A 90-residue minibinder against a planctomycetal 6-carboxy-5,6,7,8-tetrahydropterin synthase

The target was 6-carboxy-5,6,7,8-tetrahydropterin synthase from Planctomycetota; the sequence studied may be one domain of it.

Target sequence: MNISEKFEFAATHTLWNSKFTPEKNFELFGKCANPTGHGHNYVIEVVLNVPADYPWPGIGAIEKIIDENFISLVDHKNLNLDVPDFKTLNPTVENIAVVAWRKLTPALAPGLLDRINVWETDKTYCSYNGS

Starting minibinder sequence: VYRLRPVFSRSDRSPDDPPQFIEGEWDGSKFRITLYDLEKKRYLIIDFDLTEESLLDELEEIISDFSDGKISLEEFMSKLQEIRLKRRRR

Predicted complex (target, then binder):
């Protein structure tokens, strides 16, 4: 059985490479290179693969795990400044999905987490399953 | 392949309550349950294989009971798992 939950979170970010000129950064990243940052309303989908005989911990327990290990760390935050993982990674939609996977995998039972989907906009998303 | 899908759409609220609803869809091989909780701003989506039409009445009953506020979300999830396990014991 696949169970998924979609969560909304709001965060600000800047995409920047310090090895490039400001002009090159604006060429590569556009609006996302704004040095004051800008915000998105993200949607994250946490997809679980739940066997029929799994000793179910309850949906409230799973929601608490997702909140404590990811949502509360990123919601209403500046991803560059407030989330240590993004000190070494640009907070792109792809890297947000990778970080969510890395934080949630050890917090959930082995093999339970199937996929992370993240939308930055209707047209900008990433799907990640650890590979 | 187009199939007629049974749609189970319920809202257990007055006009003044926050929206909360449950839907069930079946395509003859897969069943999808979608729950929307406006207070928590989330969708819960449950997908499972279902080829046995005989289980639809039990599924409709628990969806209706949840939509009517007779059972909690945790009770709904427990009953859904019982229905799935009954299939394995028969």
């Amino acid at each position: 059985m696949n169970i998924s939950e979609k969560f909304e979170f709001a965060a600000t970010h800047t995409l920047w490479n310090s090895k490039f000129t400001p002009e090159k950064n604006f060429e590569l990243f556009g609006k996302c290179a704004n040095p004051t940052g800008h915000g998105h309303n993200y949607v994250i989908e946490v997809v679980l693969n739940v066997p029929a005989d799994y000793p179910w911990p309850g949906i409230g327990a799973i929601e608490k795990i997702i909140d404590e290990n990811f949502i509360s760390l990123v919601d209403h935050k500046n991803l560059n400044l407030d989330v240590p993982d993004f000190k070494t990674l640009n907070p792109t939609v792809e890297n947000i999905a990778v970080v969510a996977w890395r934080k949630l995998t050890p917090a959930l039972a082995p093999g339970l987490l199937d996929r992370i989907n993240v939308w930055e906009t209707d047209k900008t998303y990433c799907s990640y399953n650890g590979s | 392949v187009y199939r007629l899908r049974p749609v189970f759409s319920r809202s257990d609220r007055s006009p003044d309550d926050p929206p909360q609803f449950i839907e069930g869809e079946w395509d003859g091989s897969k069943f999808r349950i979608t729950l929307y909780d406006l207070e928590k701003k989330r969708y819960l989506i449950i997908d499972f294989d279902l080829t046995e039409e005989s289980l639809l009445d039990e599924l409709e009953e628990i969806i209706s009971d949840f939509s009517d506020g007779k059972i909690s979300l945790e009770e709904f999830m427990s009953k859904l798992q019982e229905i799935r396990l009954k299939r394995r014991r028969r």

No binding was measured at any point: the structures and the effects on binding described here were all computed with a structure prediction model.

In the starting model, the binder met the target with one strand and one helix. Binder strand 3 lay along the target's first strand, where the backbones of Y43, I45 and D47 hydrogen-bonded with target K6, S4 and N2. Between them, binder L44 packed on target E5 and I59, I46 on M1 and I3, and F48 on M1. Binder R42 formed salt bridges with target E5 and E63, and K40, in a loop, formed another with E63. Binder helix 2 covered the target loop from P51 to G58 and the start of the helix that follows. There L73 packed on target I59, M77 on W56, R84 on M1 and A52, and L85 on A52, while the side chain of E74 hydrogen-bonded to the backbone of I59 and G60. Each variant below is compared with the parent sequence, meaning the best design at that point; the starting design was the first parent.

1. Variant Y43P had a predicted target affinity similar to that of the parent sequence. Y43 sits on binder strand 3, where its backbone hydrogen-bonded with target K6 and its side chain packed on the same residue. In the variant, P43 kept only loose contact with target S4, E5 and K6, and E74 lost its hydrogen bond to the backbone of G60. Proline has no backbone N-H, which may be why the strand contact weakened, but the contacts do not explain why the predicted cost was so small. The parent sequence was unchanged.

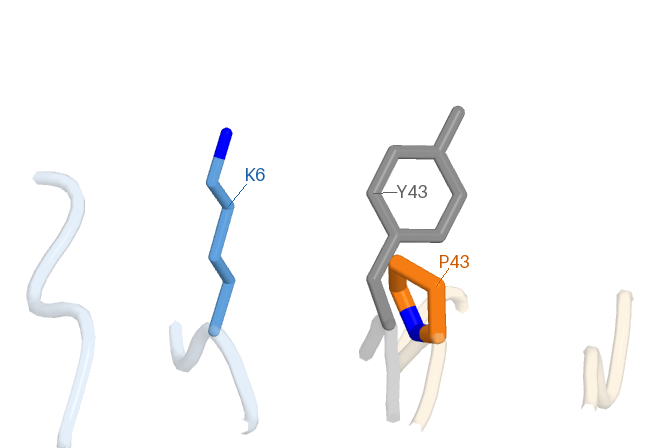
Y43P on binder strand 3, with target K6; the old side chain is gray, the new one orange and the target's residues blue. These views use one predicted model apiece and draw its polar contacts as dashes; some don't hold up in repeat predictions, and the text doesn't count them.

2. The E74D variant was predicted to bind the target more tightly than the parent sequence. Position 74 lies on binder helix 2, facing the target's W56–G60 segment. E74 had packed on G58 and I59 and hydrogen-bonded to the backbone of I59 and G60. D74 kept the bond to I59 and the packing on G58, gave up the bond to G60, and gained a hydrogen bond to W56. Aspartate carries the same charge on a shorter side chain, which may suit this site better. E74D was carried forward.

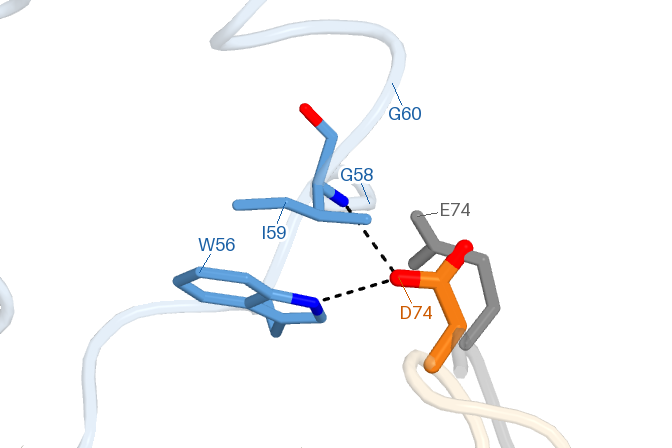
E74D on binder helix 2, with target W56, G58, I59 and G60.

3. The D74N change was predicted to hurt binding. In the parent sequence, D74 hydrogen-bonded to target W56 and to the backbone of I59, and packed on G58. N74 could not be placed with confidence, so its contacts cannot be compared in detail. Asparagine is nearly the same size as aspartate but uncharged, which suggests that the negative charge mattered here. D74 was retained.

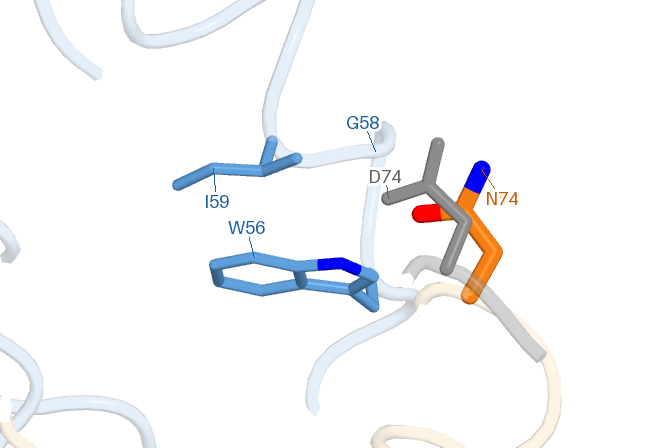
D74N on binder helix 2, with target W56, G58 and I59.

4. Variant R84Q was flagged by the model as a possible affinity gain over the parent sequence. Position 84 is near the end of binder helix 2, where R84 had packed on target M1 and A52. Q84 kept the contact with A52 and lost the one with M1. Elsewhere on the helix, Q81 gained a hydrogen bond to the backbone of target Y54. Glutamine is polar but uncharged, so a positive charge was apparently not needed at this site. R84Q joined E74D in the parent sequence.

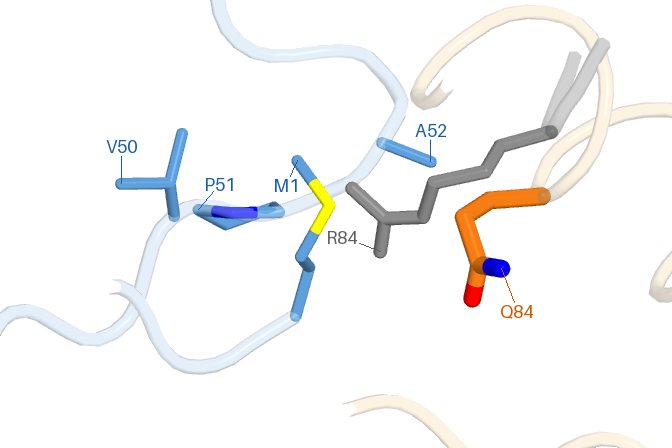
R84Q on binder helix 2, with target M1, V50, P51 and A52.

5. For Y43E, the predicted change in binding was a decrease. E43 kept both of the parent's contacts with target K6, the backbone hydrogen bond and the packing. The differences lay in its neighbors: R42 no longer packed on target I59, L44 on E5, or I46 on I3. An acid beside a lysine might look favorable, yet no salt bridge was modelled. The lost packing nearby may account for the result. Y43 stayed in place.

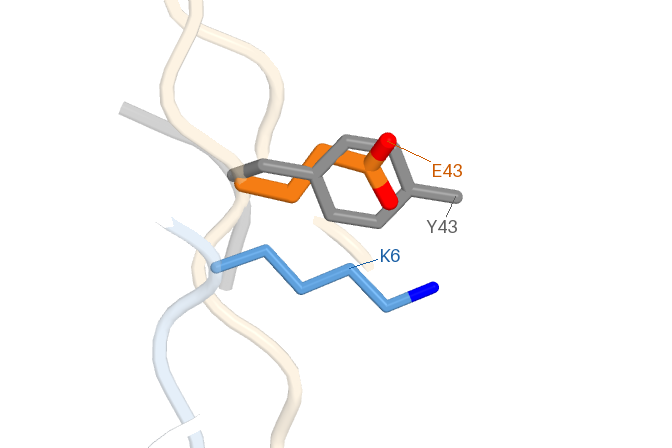
Y43E on binder strand 3, with target K6.

6. Variant D74Y had a predicted target affinity far lower than that of the parent sequence. D74 was now packing on target W56 and G58 while hydrogen-bonding to W56 and to the backbone of I59. Y74 kept only the packing on W56. Contacts were also lost between R42 and I59, L44 and E5, and L85 and D53. Tyrosine is bulky and uncharged, and stacking it against a tryptophan evidently did not make up, in the model, for the lost hydrogen bonds. The parent sequence kept D74.

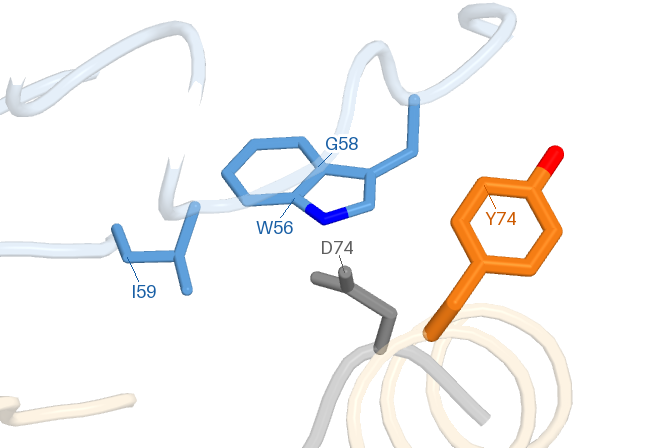
D74Y on binder helix 2, with target W56, G58 and I59.

7. The Q81E variant was predicted to bind the target much less tightly than the parent sequence. Q81 lies on binder helix 2, where its side chain packed on target M1 and A52 and hydrogen-bonded to the backbone of P51 and Y54. E81 had no confidently modelled position. The two side chains are almost the same size, so the added negative charge is the likeliest cause. Q81 was kept.

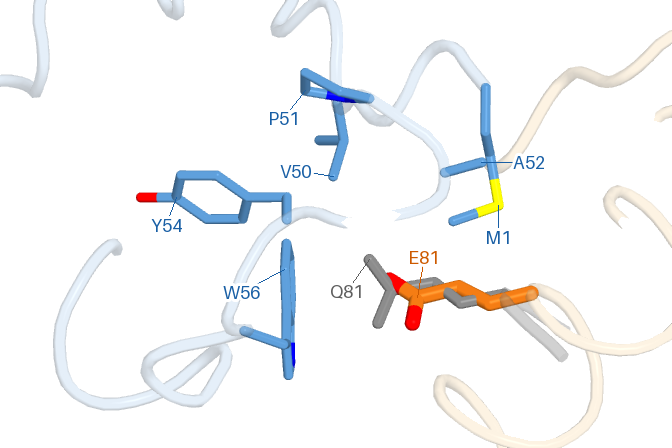
Q81E on binder helix 2, with target M1, V50, P51, A52, Y54 and W56.

8. The D74V change was predicted to hurt binding badly. V74 made no lasting contact with the target, so the hydrogen bonds to W56 and the I59 backbone disappeared along with the packing on W56 and G58. R42 also lost its packing on I59, and L85 its packing on D53, while I45 gained contact with K6. Valine is nonpolar and cannot form side-chain hydrogen bonds, which fits the large predicted loss. D74 remained.

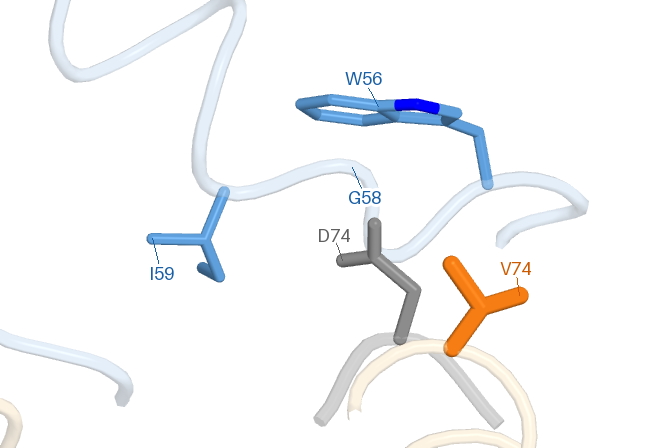
D74V on binder helix 2, with target W56, G58 and I59.

9. Variant M77I was flagged by the model as a possible affinity gain over the parent sequence. Position 77 sits in the middle of the helix 2 contact, where M77 packed on target I3 and W56. I77 packed on the same two residues, and the only listed difference was a loss, that of L85 packing on D53. Both side chains are nonpolar, as this greasy patch would seem to require, but the contacts do not show why isoleucine did better. M77I was carried forward with E74D and R84Q.

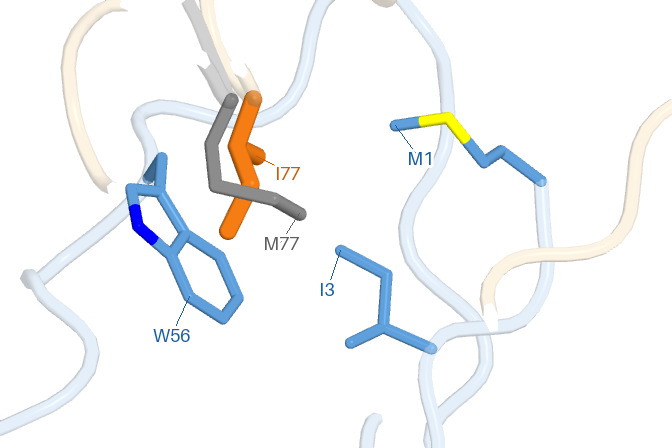
M77I on binder helix 2, with target M1, I3 and W56.

10. For Y43P, now made in the newer parent sequence, the predicted change in binding was a decrease. This time P43 kept the backbone hydrogen bond with target K6 but lost the packing on it. L44 gained contact with I3, while R42 lost its salt bridge with E63. The loss of that charge pair, together with the tyrosine's packing, may explain the drop. The same mutation had seemed nearly neutral in the starting design, so its effect depended on the surrounding sequence. Y43 was retained.

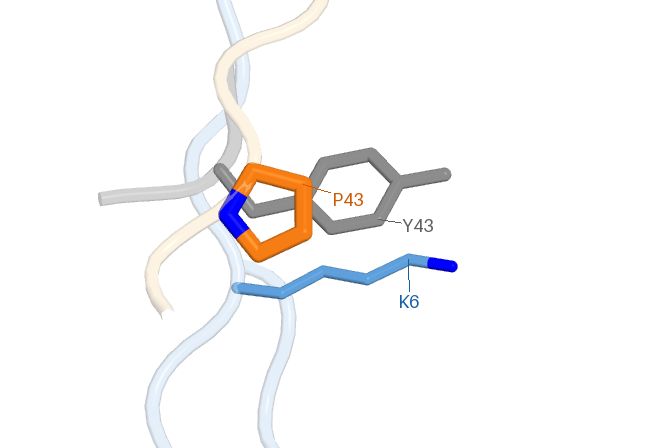
Y43P on binder strand 3 in the newer parent sequence, with target K6.

11. Variant D74E had a predicted target affinity lower than that of the parent sequence. E74 still packed on target G58 and bonded to the backbone of I59, and it regained the bond to the backbone of G60. It lost both the hydrogen bond to W56 and the packing there, and L80 lost its contact with M1. Since the charge was unchanged, the longer side chain is the probable reason, in line with the earlier comparison of these two acids. D74 was kept.

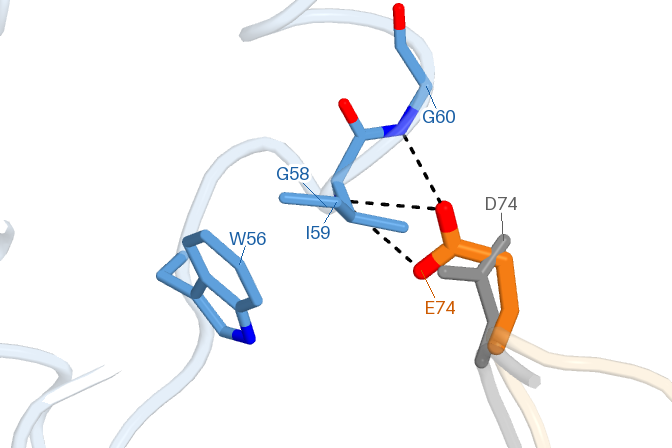
D74E on binder helix 2, with target W56, G58, I59 and G60.

12. The E52D variant was predicted to bind the target about as tightly as the parent sequence. Position 52 is in a binder loop, and neither E52 nor D52 made a lasting contact with the target. A small change of length, with the charge retained, would be expected to matter little there. The parent sequence did not change.

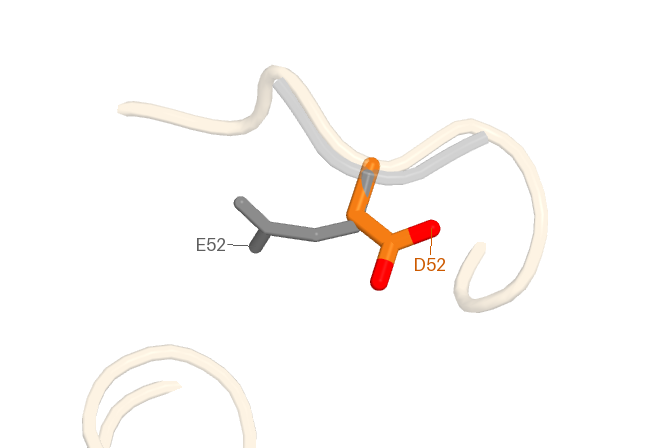
E52D in a binder loop; no target residue is close enough to be drawn.

13. The I45T change was predicted to be neutral for binding. I45 is on binder strand 3, and its listed contact was a backbone hydrogen bond with target S4. T45 made the same bond. Because the backbone supplies this contact, a more polar side chain could apparently be accepted. I45 stayed in the parent sequence.

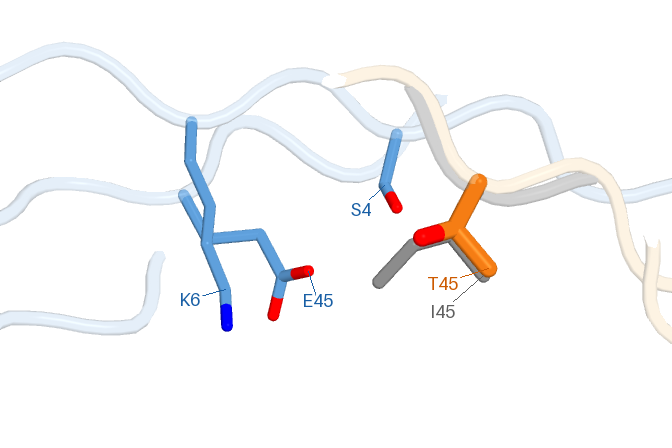
I45T on binder strand 3, with target S4, K6 and E45.

14. Variant L85K was flagged by the model as having no likely effect on affinity. L85, on binder helix 2, packed on target A52. K85 kept that packing and added a salt bridge with D53. Opposite charges suit each other, but a salt bridge at an interface also costs the removal of water, which may be why no net gain was predicted. L85 was retained.

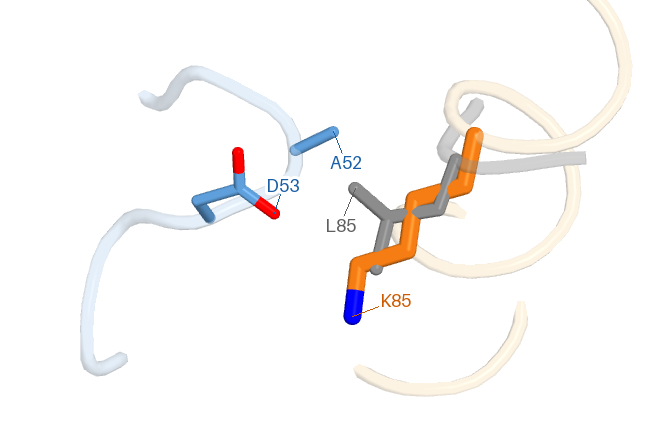
L85K on binder helix 2, with target A52 and D53.

15. For I45S, the predicted change in binding was none. S45 preserved the backbone hydrogen bond with target S4, just as T45 had. Serine is smaller and more polar than isoleucine, so the side chain again seemed to contribute little. The parent sequence kept I45.

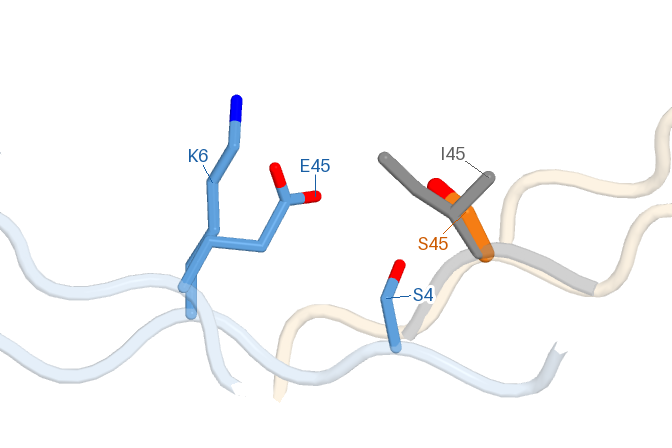
I45S on binder strand 3, with target S4, K6 and E45.

16. Variant I45V had a predicted target affinity similar to that of the parent sequence. V45 is nonpolar like isoleucine but slightly smaller, and it too kept the backbone bond with target S4. With that contact intact, little change would be expected. I45 was left in place.

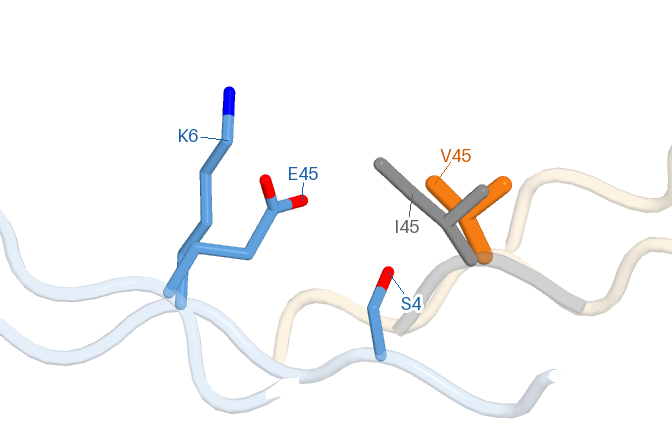
I45V on binder strand 3, with target S4, K6 and E45.

The best design overall was therefore the starting sequence with E74D + R84Q + M77I, predicted to bind far better than the start.

Final minibinder sequence: VYRLRPVFSRSDRSPDDPPQFIEGEWDGSKFRITLYDLEKKRYLIIDFDLTEESLLDELEEIISDFSDGKISLDEFISKLQEIQLKRRRR

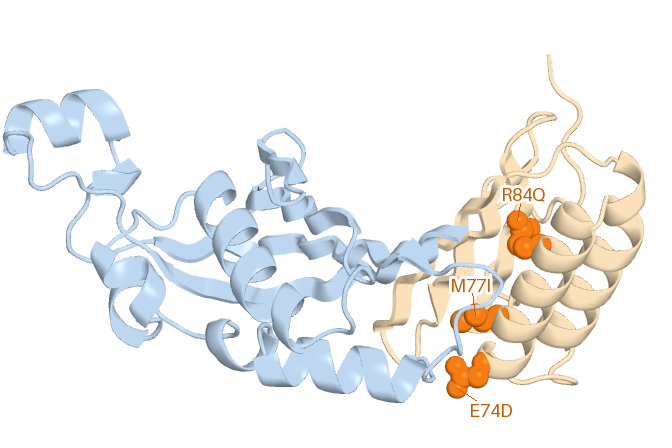
The whole final complex, with the target pale blue, the binder pale orange, and the side chains that differ from the start, D74, I77 and Q84, as orange spheres.

What this target wants from a binder, as far as these predictions go, is a strand paired with its first strand and a helix laid over the loop from P51 to G58. Position 74 was the most thoroughly tested. The predictions favored a short, negatively charged side chain there, able to hydrogen-bond to target W56 and the backbone of I59. Glutamate was a weaker substitute, asparagine was also worse, and tyrosine and valine were much worse. At position 81 they favored a neutral glutamine bonding to the backbone of P51 and Y54, and strongly disfavored glutamate.

Position 77 called for a nonpolar side chain against target I3 and W56, with isoleucine preferred to methionine for reasons the contacts leave open. At position 84, glutamine was preferred to arginine, though that rests on a single comparison. At position 85, leucine and lysine were predicted to serve equally well against A52, so an added salt bridge with D53 should not be counted on as a gain.

On the strand, the backbone bonds with N2, S4 and K6 recurred through the final model. Tyrosine was the safest choice at position 43: glutamate was predicted to be worse, and proline ranged from neutral to harmful depending on the parent sequence. Position 45 tolerated isoleucine, valine, threonine and serine alike, which leaves it free to be chosen for other properties, such as solubility. L44, I46, F48 and L73 supplied nonpolar packing, and R42 a salt bridge with E63, but none of these was mutated, so their importance is inferred from contacts alone.